Student: A phenylalanine sits on a strand at this site, its backbone within a binder's reach. The target is alpha-ribazole-5'-phosphate phosphatase from Lactococcus.

Target: MKLYLVRHGETQNNQQNLLTGWLNSPLTGTGIQQSEILADKLSSVKFDLILSSDLQGAKETAMIISNKIGALLLFEPLLRERGLGKLENQTKENRDWAQLNIENEENLTLGIESLASIHERAKIFLEKLPQLFPSAQNILIVSHNGMINQFQKIWEPTHEFTPFEFLTILEKNL

Starting minibinder: SRARRRNMKRLLAELLKQGPADPEELAKIALEILEHFYFVGDEDEPPLTPEEAVEIAKEVLAEQ

Co-folded model of the target and the binder:
Amino acid sequence: MKLYLVRHGETQNNQQNLLTGWLNSPLTGTGIQQSEILADKLSSVKFDLILSSDLQGAKETAMIISNKIGALLLFEPLLRERGLGKLENQTKENRDWAQLNIENEENLTLGIESLASIHERAKIFLEKLPQLFPSAQNILIVSHNGMINQFQKIWEPTHEFTPFEFLTILEKNL
Amino acid sequence: SRARRRNMKRLLAELLKQGPADPEELAKIALEILEHFYFVGDEDEPPLTPEEAVEIAKEVLAEQ
């Protein structure tokens, strides 16, 4: 089983440098073009299915790709970005992520998803995937920066968080 | 819906690649998958019944 992982195209929140988390934010014109470019790059692969986050940016990206490639599309809430609670729609600038990653009562009250929680969601998804689709050879995964970094951490425990760029395709043989 | 039936047929056709199965077994596996995943446009639709899933699975098998 070979996985192809892509980040959704640029959304309005990305363009405005706003935190998104679980908010729905539509693709920009650039985000639509990025999704079309990804569909062209991926068109040489015969995908058995496309699995996507159900958040708007990922959903719209996956629908553009699916319409061009013709592969079955399913939505999976486990593929969502890290939930950011009350920080959603606030500026990304000048954030102290080390403090926001601490599991404490203040961050719980803000509704920020813990790193342990997003990591566990990524583990559950990867464990279930070959059980539910044992004959699938090529799977496209449409997800988010934070979630893709969790998959990279699972596969390489020394992985340090690195922004996953638009138009990047990560390939992984399971 | 018509879109849901089409997507269900595509899912069942993918599952059929796992080996020979009767319509009831294919439907059971598909319904298990749909406990975790969902189709485009299914956000507000009621779940497929086991009887609906078996009916669609019989159609897919007949089309082979």
């Amino acid at each position: 089983m070979k996985l192809y992982l892509v980040r959704h195209g640029e959304t309005q929140n990305n363009q405005q440098n706003l935190l998104t988390g679980w908010l729905n934010s539509p693709l920009t014109g650039t985000g639509i073009q990025q999704s079309e470019i990804l569909a062209d790059k991926l068109s040489s692969v015969k995908f058995d299915l496309i699995l996507s986050s159900d958040l708007q940016g990922a959903k719209e990206t996956a629908m553009i790709i699916s319409n061009k490639i013709g592969a079955l599309l399913l939505f999976e809430p486990l593929l969502r970005e890290r939930g950011l609670g009350k920080l959603e729609n606030q500026t990304k600038e000048n954030r102290d992520w080390a403090q926001l990653n601490i599991e404490n009562e203040e961050n719980l009250t803000l509704g920020i998803e813990s790193l342990a929680s997003i990591h566990e969601r990524a583990k559950i998804f990867l464990e279930k995937l070959p059980q539910l689709f044992p004959s699938a050879q090529n799977i496209l995964i449409v997800s988010h920066n934070g979630m893709i970094n969790q998959f990279q951490k699972i596969w390489e425990p020394t992985h340090e968080f690195t922004p996953f760029e638009f138009l990047t395709i990560l390939e992984k043989n399971l | 819906s018509r879109a849901r039936r089409r997507n269900m047929k595509r899912l069942l056709a993918e599952l059929l690649k796992q080996g020979p199965a009767d319509p009831e077994e294919l439907a059971k596996i598909a319904l298990e998958i749909l406990e975790h995943f969902y189709f485009v446009g299914d956000e507000d639709e009621p779940p497929l019944t086991p009887e609906e899933a078996v009916e669609i699975a019989k159609e897919v098998l007949a089309e082979q």

What does changing the binder's isoleucine 29 to tryptophan do?

Tutor: All structures and outcomes here are computed rather than measured. This candidate outperforms the start in silico. Ile29, in the second helix, has no steady contact, whereas tryptophan hydrogen-bonds to the backbone of target Leu132 and rests against Pro134. That added reach probably outweighs contacts lost by binder Arg10 and Leu11. The change is kept.

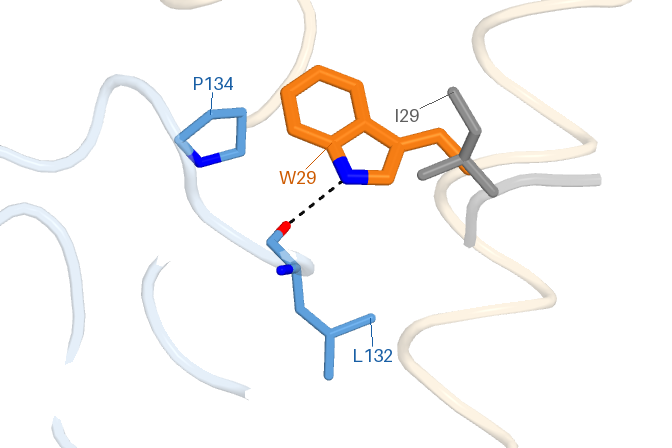
Isoleucine 29 (gray) to tryptophan (orange), with target Leu132 and Pro134 (blue). In every panel, a dashed line is a polar contact in that particular model; only those that persist from model to model count as bonds in the text.

Student: What about glutamine 18 to aspartate with tyrosine 38 to arginine?

Tutor: Predicted affinity is lower than for the best design so far. In the first helix, Asp18 bonds to target Ser135 but no longer to Ala136. In the loop, Arg38 keeps the backbone pairing with target Phe75 but loses tyrosine's contacts with Asp54, Phe75 and Pro77. Either change could be responsible, and neither is kept.

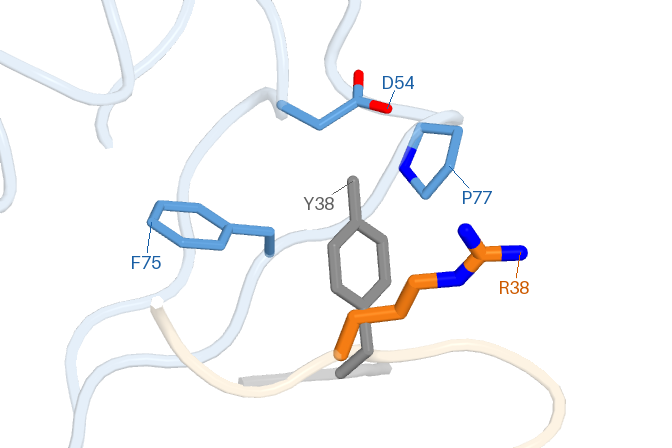
Tyrosine 38 to arginine, with target Asp54, Phe75 and Pro77.

Student: And glutamate 14 to glutamine with valine 40 to leucine?

Tutor: Together they bring a predicted gain, and both carry forward. In the first helix, Gln14 replaces a negative charge near target Asp48 with hydrogen bonds to it. In the loop, Leu40 reaches beyond target Phe75 to Lys59 and Met63. Both are plausible benefits, but their shares cannot be separated.

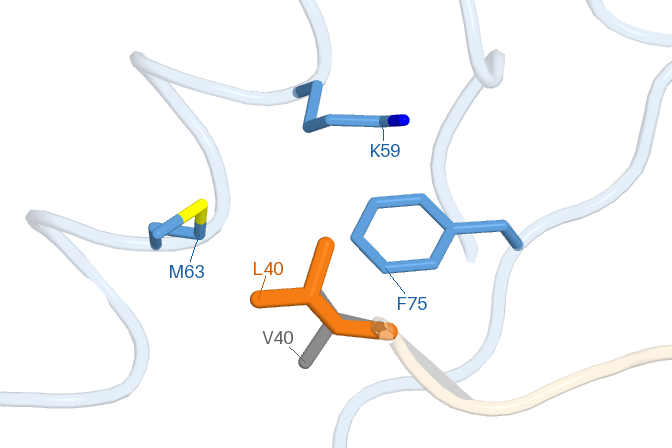
Valine 40 to leucine, with target Lys59, Met63 and Phe75.

Student: How does glutamine 18 to aspartate fare alone?

Tutor: It underperforms in silico. Aspartate again engages target Pro134 and Ser135 but loses the bond to Ala136's backbone. Glutamine's length and hydrogen-donating amide probably suit this loop better.

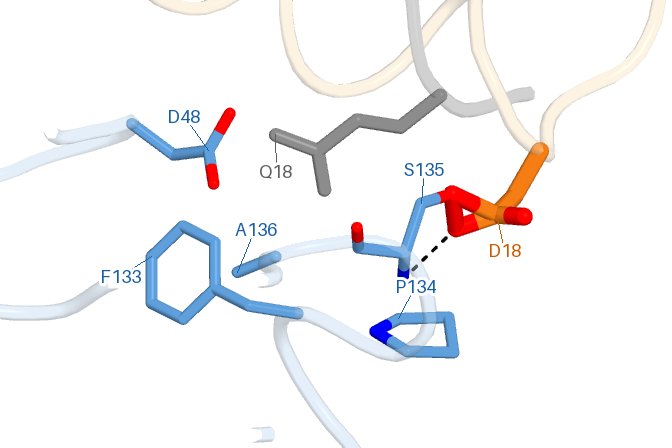
Glutamine 18 to aspartate, with target Pro134, Ser135 and Ala136.

Student: What about asparagine 7 to glutamine?

Tutor: Predicted affinity is about the same, so asparagine stays. This first-helix position has no steady contact, and the longer amide only grazes target Leu72 and Leu73.

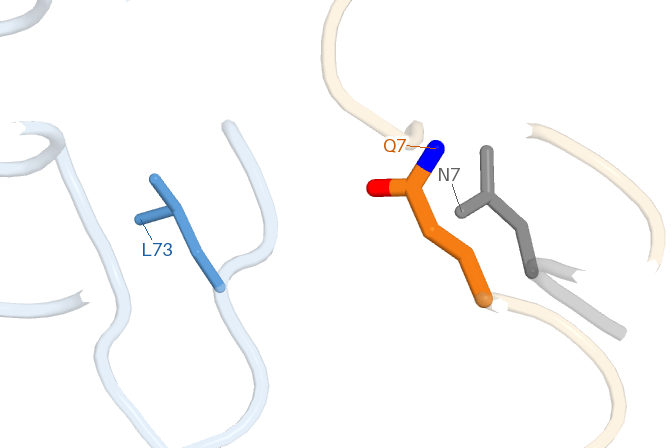
Asparagine 7 to glutamine, with target Leu73.

Student: And phenylalanine 37 to serine?

Tutor: That is expected to hurt. From the binder's loop, the ring nestles among target Leu51, Leu74, Glu76, Lys128, Leu132 and Phe133. Serine touches Leu74 and hydrogen-bonds to Glu76, which apparently cannot repay emptying a largely hydrophobic pocket.

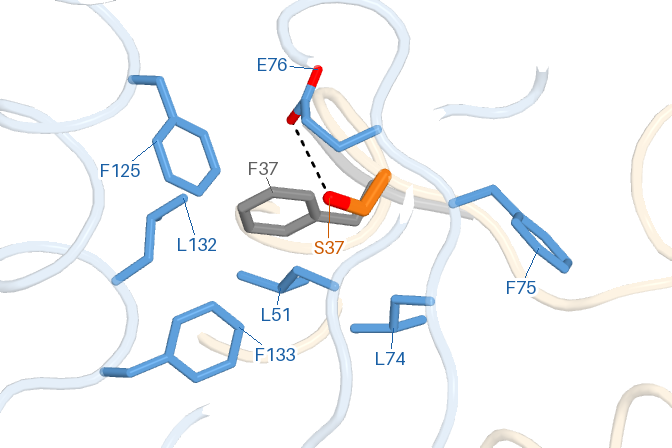
Phenylalanine 37 to serine, with target Leu51, Leu74, Glu76, Leu132 and Phe133.

Student: What does leucine 40 to glutamate do?

Tutor: It is predicted to be advantageous and joins the best design so far. Glutamate gives up target Met63 but still lies against Lys59 and Phe75, and takes over the Lys59 salt bridge from binder Glu43. Combining side-chain contact with an opposite charge likely explains the gain.

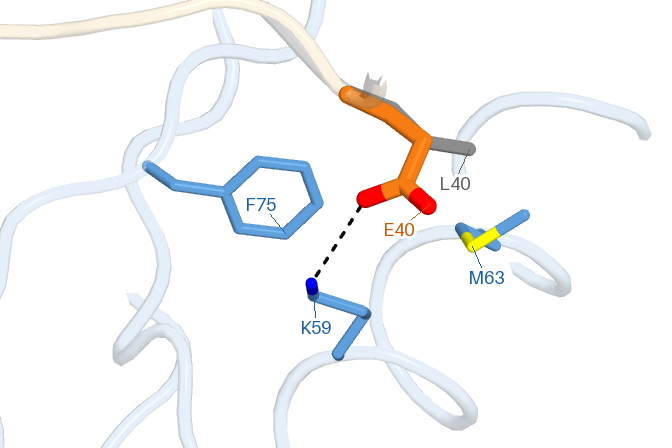
Leucine 40 to glutamate, with target Lys59, Met63 and Phe75.

Student: And changing tryptophan 29 back to isoleucine?

Tutor: The result is a predicted loss. The contacts with target Leu132 and Pro134 vanish, as does binder Gln18's bond to target Ala136. Tryptophan may therefore also steady the neighbouring interface.

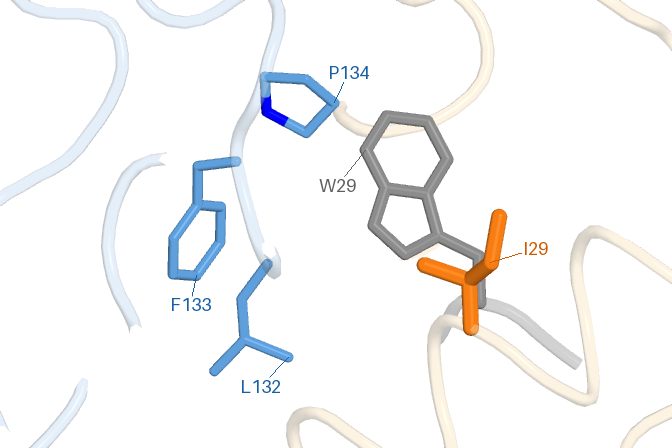
Tryptophan 29 to isoleucine, with target Leu132, Phe133 and Pro134.

Student: What about glutamine 14 to lysine with tryptophan 29 to glutamine?

Tutor: This candidate underperforms in silico. Lys14 touches target Asp48 without a salt bridge or glutamine's bond to its backbone, and Gln29 finds no steady partner. Losing tryptophan could suffice, so lysine's own effect is unclear.

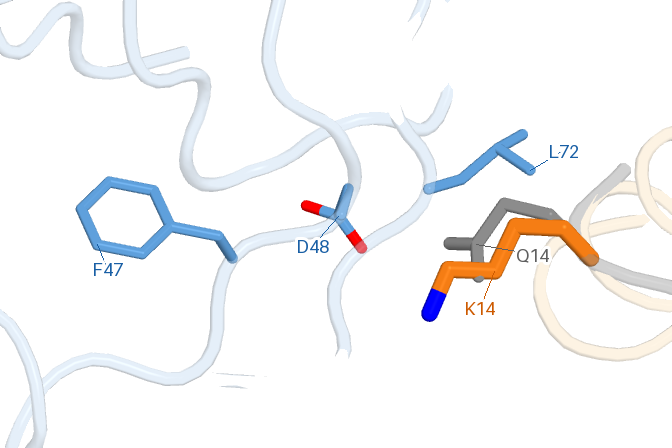
Glutamine 14 to lysine, with target Phe47, Asp48 and Leu72.

Student: And glutamine 14 to methionine?

Tutor: It is predicted to be tolerated, without a gain, so glutamine stays. Methionine trades the bond to target Asp48's backbone for hydrophobic contact with Leu49 and Phe133. Meanwhile, binder Glu43 replaces Glu40 as target Lys59's partner. These exchanges may roughly cancel.

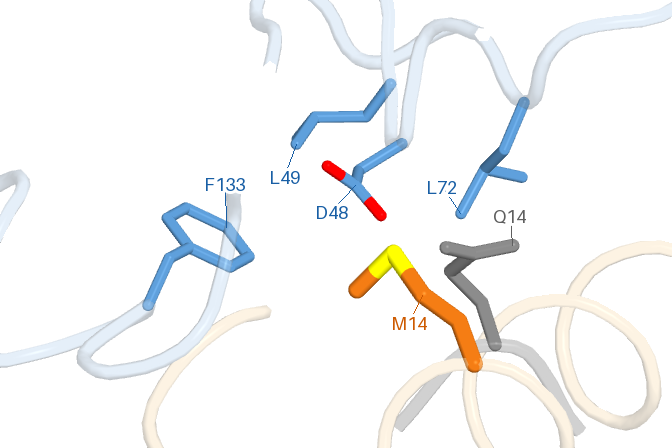
Glutamine 14 to methionine, with target Asp48, Leu49, Leu72 and Phe133.

Student: How does isoleucine 33 to histidine fare?

Tutor: Predicted affinity is far lower. Ile33, in the second helix, sits against target Leu132 and Phe133. A polar ring probably suits that greasy patch poorly, but the candidate cannot be placed reliably on the target, so its contacts are unknown.

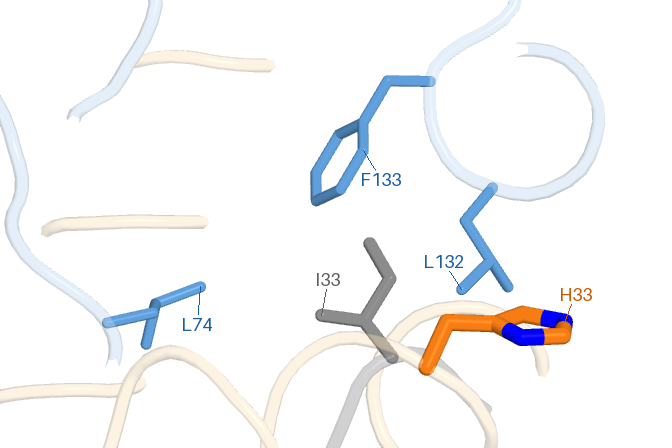
Isoleucine 33 to histidine, overlaid on the earlier design's pose, with target Leu74, Leu132 and Phe133.

Student: What about glutamate 40 to tyrosine?

Tutor: That is predicted to be very damaging. Tyrosine touches target Lys59, Met63 and Phe75 but cannot form the salt bridge, and binder Phe39 loses touch with target Leu72. Both the missing charge and the added bulk may matter.

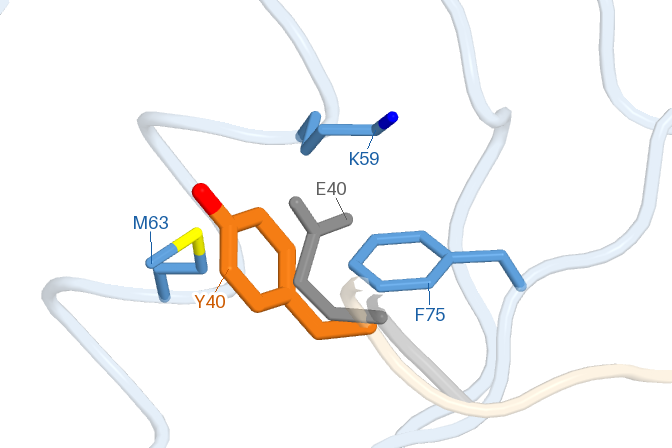
Glutamate 40 to tyrosine, with target Lys59, Met63 and Phe75.

Student: And leucine 11 to isoleucine?

Tutor: It is expected to hurt. Leu11, in the first helix, only brushes target Leu72, while isoleucine makes fuller contact. The contacts do not explain this result.

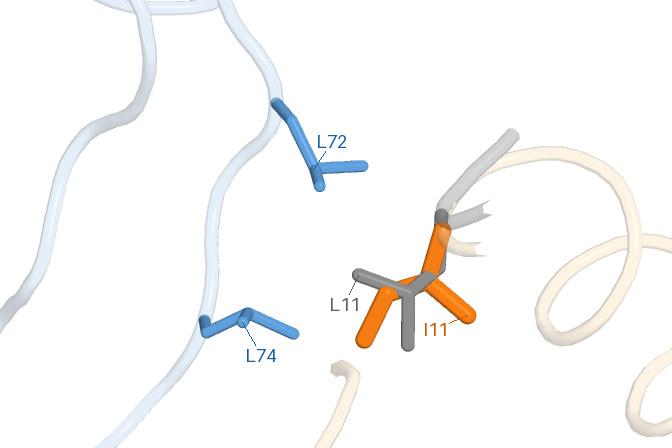
Leucine 11 to isoleucine, with target Leu72 and Leu74.

Student: What about glutamate 32 to tyrosine with phenylalanine 37 to isoleucine?

Tutor: The predicted loss is large. In the second helix, Tyr32 keeps target Leu132 and adds Phe133 and a hydrogen bond to Glu76, but Ile37 retains only Leu74 of the pocket. Binder Gln14, Gln18 and His36 also lose hydrogen bonds. The serine result suggests the missing ring matters, though neither change is isolated here.

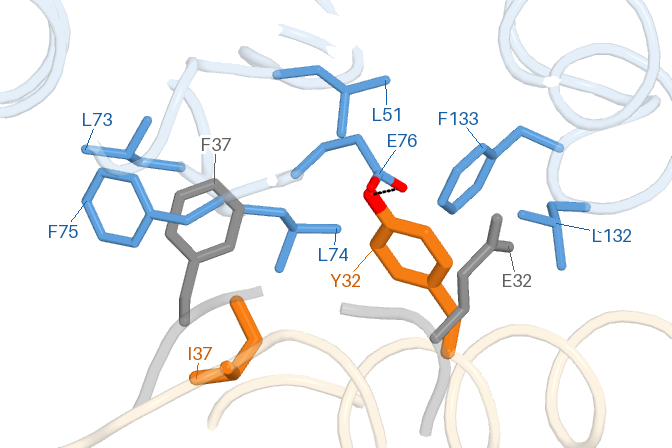
Glutamate 32 to tyrosine and phenylalanine 37 to isoleucine, the old binder overlaid on the new pose, with target Leu74, Glu76, Leu132 and Phe133.

Student: And tyrosine 38 to tryptophan?

Tutor: Predicted affinity is lower. Tryptophan preserves the backbone pairing and still meets target Asp54, Phe75 and Pro77, but the hydrogen bond to Asp54 disappears. This suggests that tyrosine's hydroxyl contributes as well as its ring.

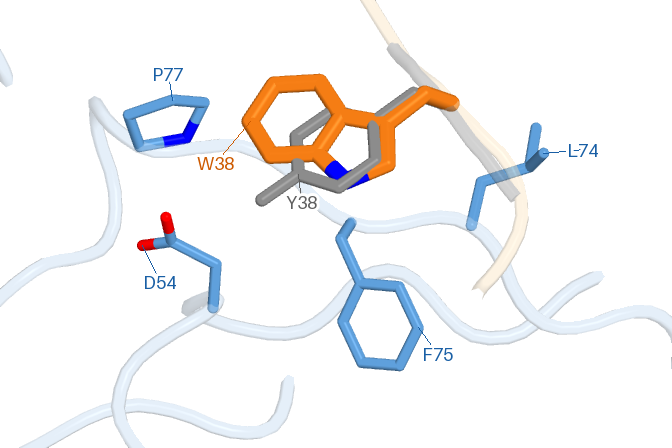
Tyrosine 38 to tryptophan, with target Asp54, Phe75 and Pro77.

Student: What does glutamate 40 to glycine do?

Tutor: It underperforms by a wide margin in silico. Glycine loses target Lys59 entirely and scarcely reaches Phe75. It may also loosen the loop, and contacts regained by binder Arg10 and Leu11 do not compensate.

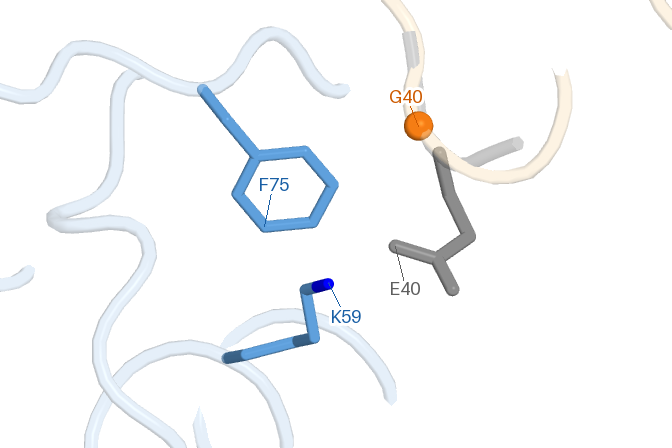
Glutamate 40 to glycine, with target Lys59 and Phe75.

Student: And arginine 10 to threonine?

Tutor: Predicted affinity is essentially unchanged, so arginine stays. From the first helix it leans on target Leu72, which threonine only skims, so that contact seems to matter little.

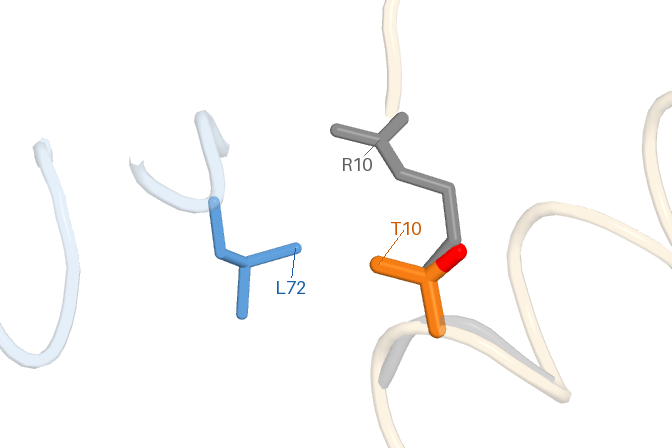
Arginine 10 to threonine, with target Leu72.

Student: What about arginine 10 to methionine?

Tutor: The change is predicted to be neutral and is not kept. Methionine holds the contact with target Leu72, although binder Ile33 loses target Leu132. The positive charge appears dispensable.

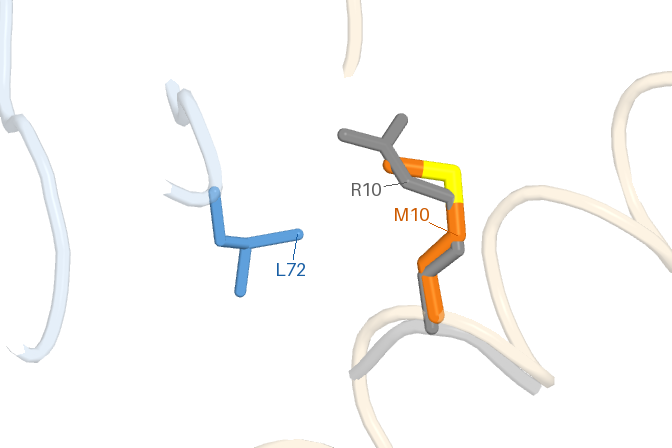
Arginine 10 to methionine, with target Leu72.

Student: Which design is best overall?

Tutor: The one combining glutamate 14 to glutamine, isoleucine 29 to tryptophan and valine 40 to glutamate. It far outperforms the start in silico, and its interface is predicted with confidence.

Its sequence: SRARRRNMKRLLAQLLKQGPADPEELAKWALEILEHFYFEGDEDEPPLTPEEAVEIAKEVLAEQ

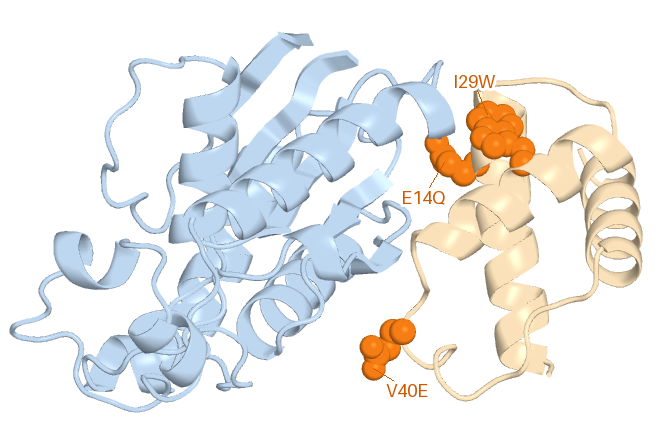
The final complex, with the target pale blue, the binder pale orange and the side chains that differ from the start as orange spheres.

Student: So what does this target want from a binder?

Tutor: The predictions favor a hydrophobic centre, with binder Ile33 against target Leu132 and Phe133, and binder Phe37 filling the adjoining pocket. Binder Tyr38 pairs with the backbone of target Phe75, the strand phenylalanine, and offers its hydroxyl to Asp54. On one flank, they favor binder Glu40 beside target Lys59. On the other, they favor binder Trp29 and Gln18, which bond to the target's backbone at Leu132 and Ala136. Neutral glutamine or methionine suits binder position 14, near target Asp48.

Binder positions 7 and 10 look permissive, while 11 prefers leucine to isoleucine. The predictions argue against histidine at 33, smaller side chains at 29 or 37, aspartate at 18, tryptophan at 38, and tyrosine or glycine at 40.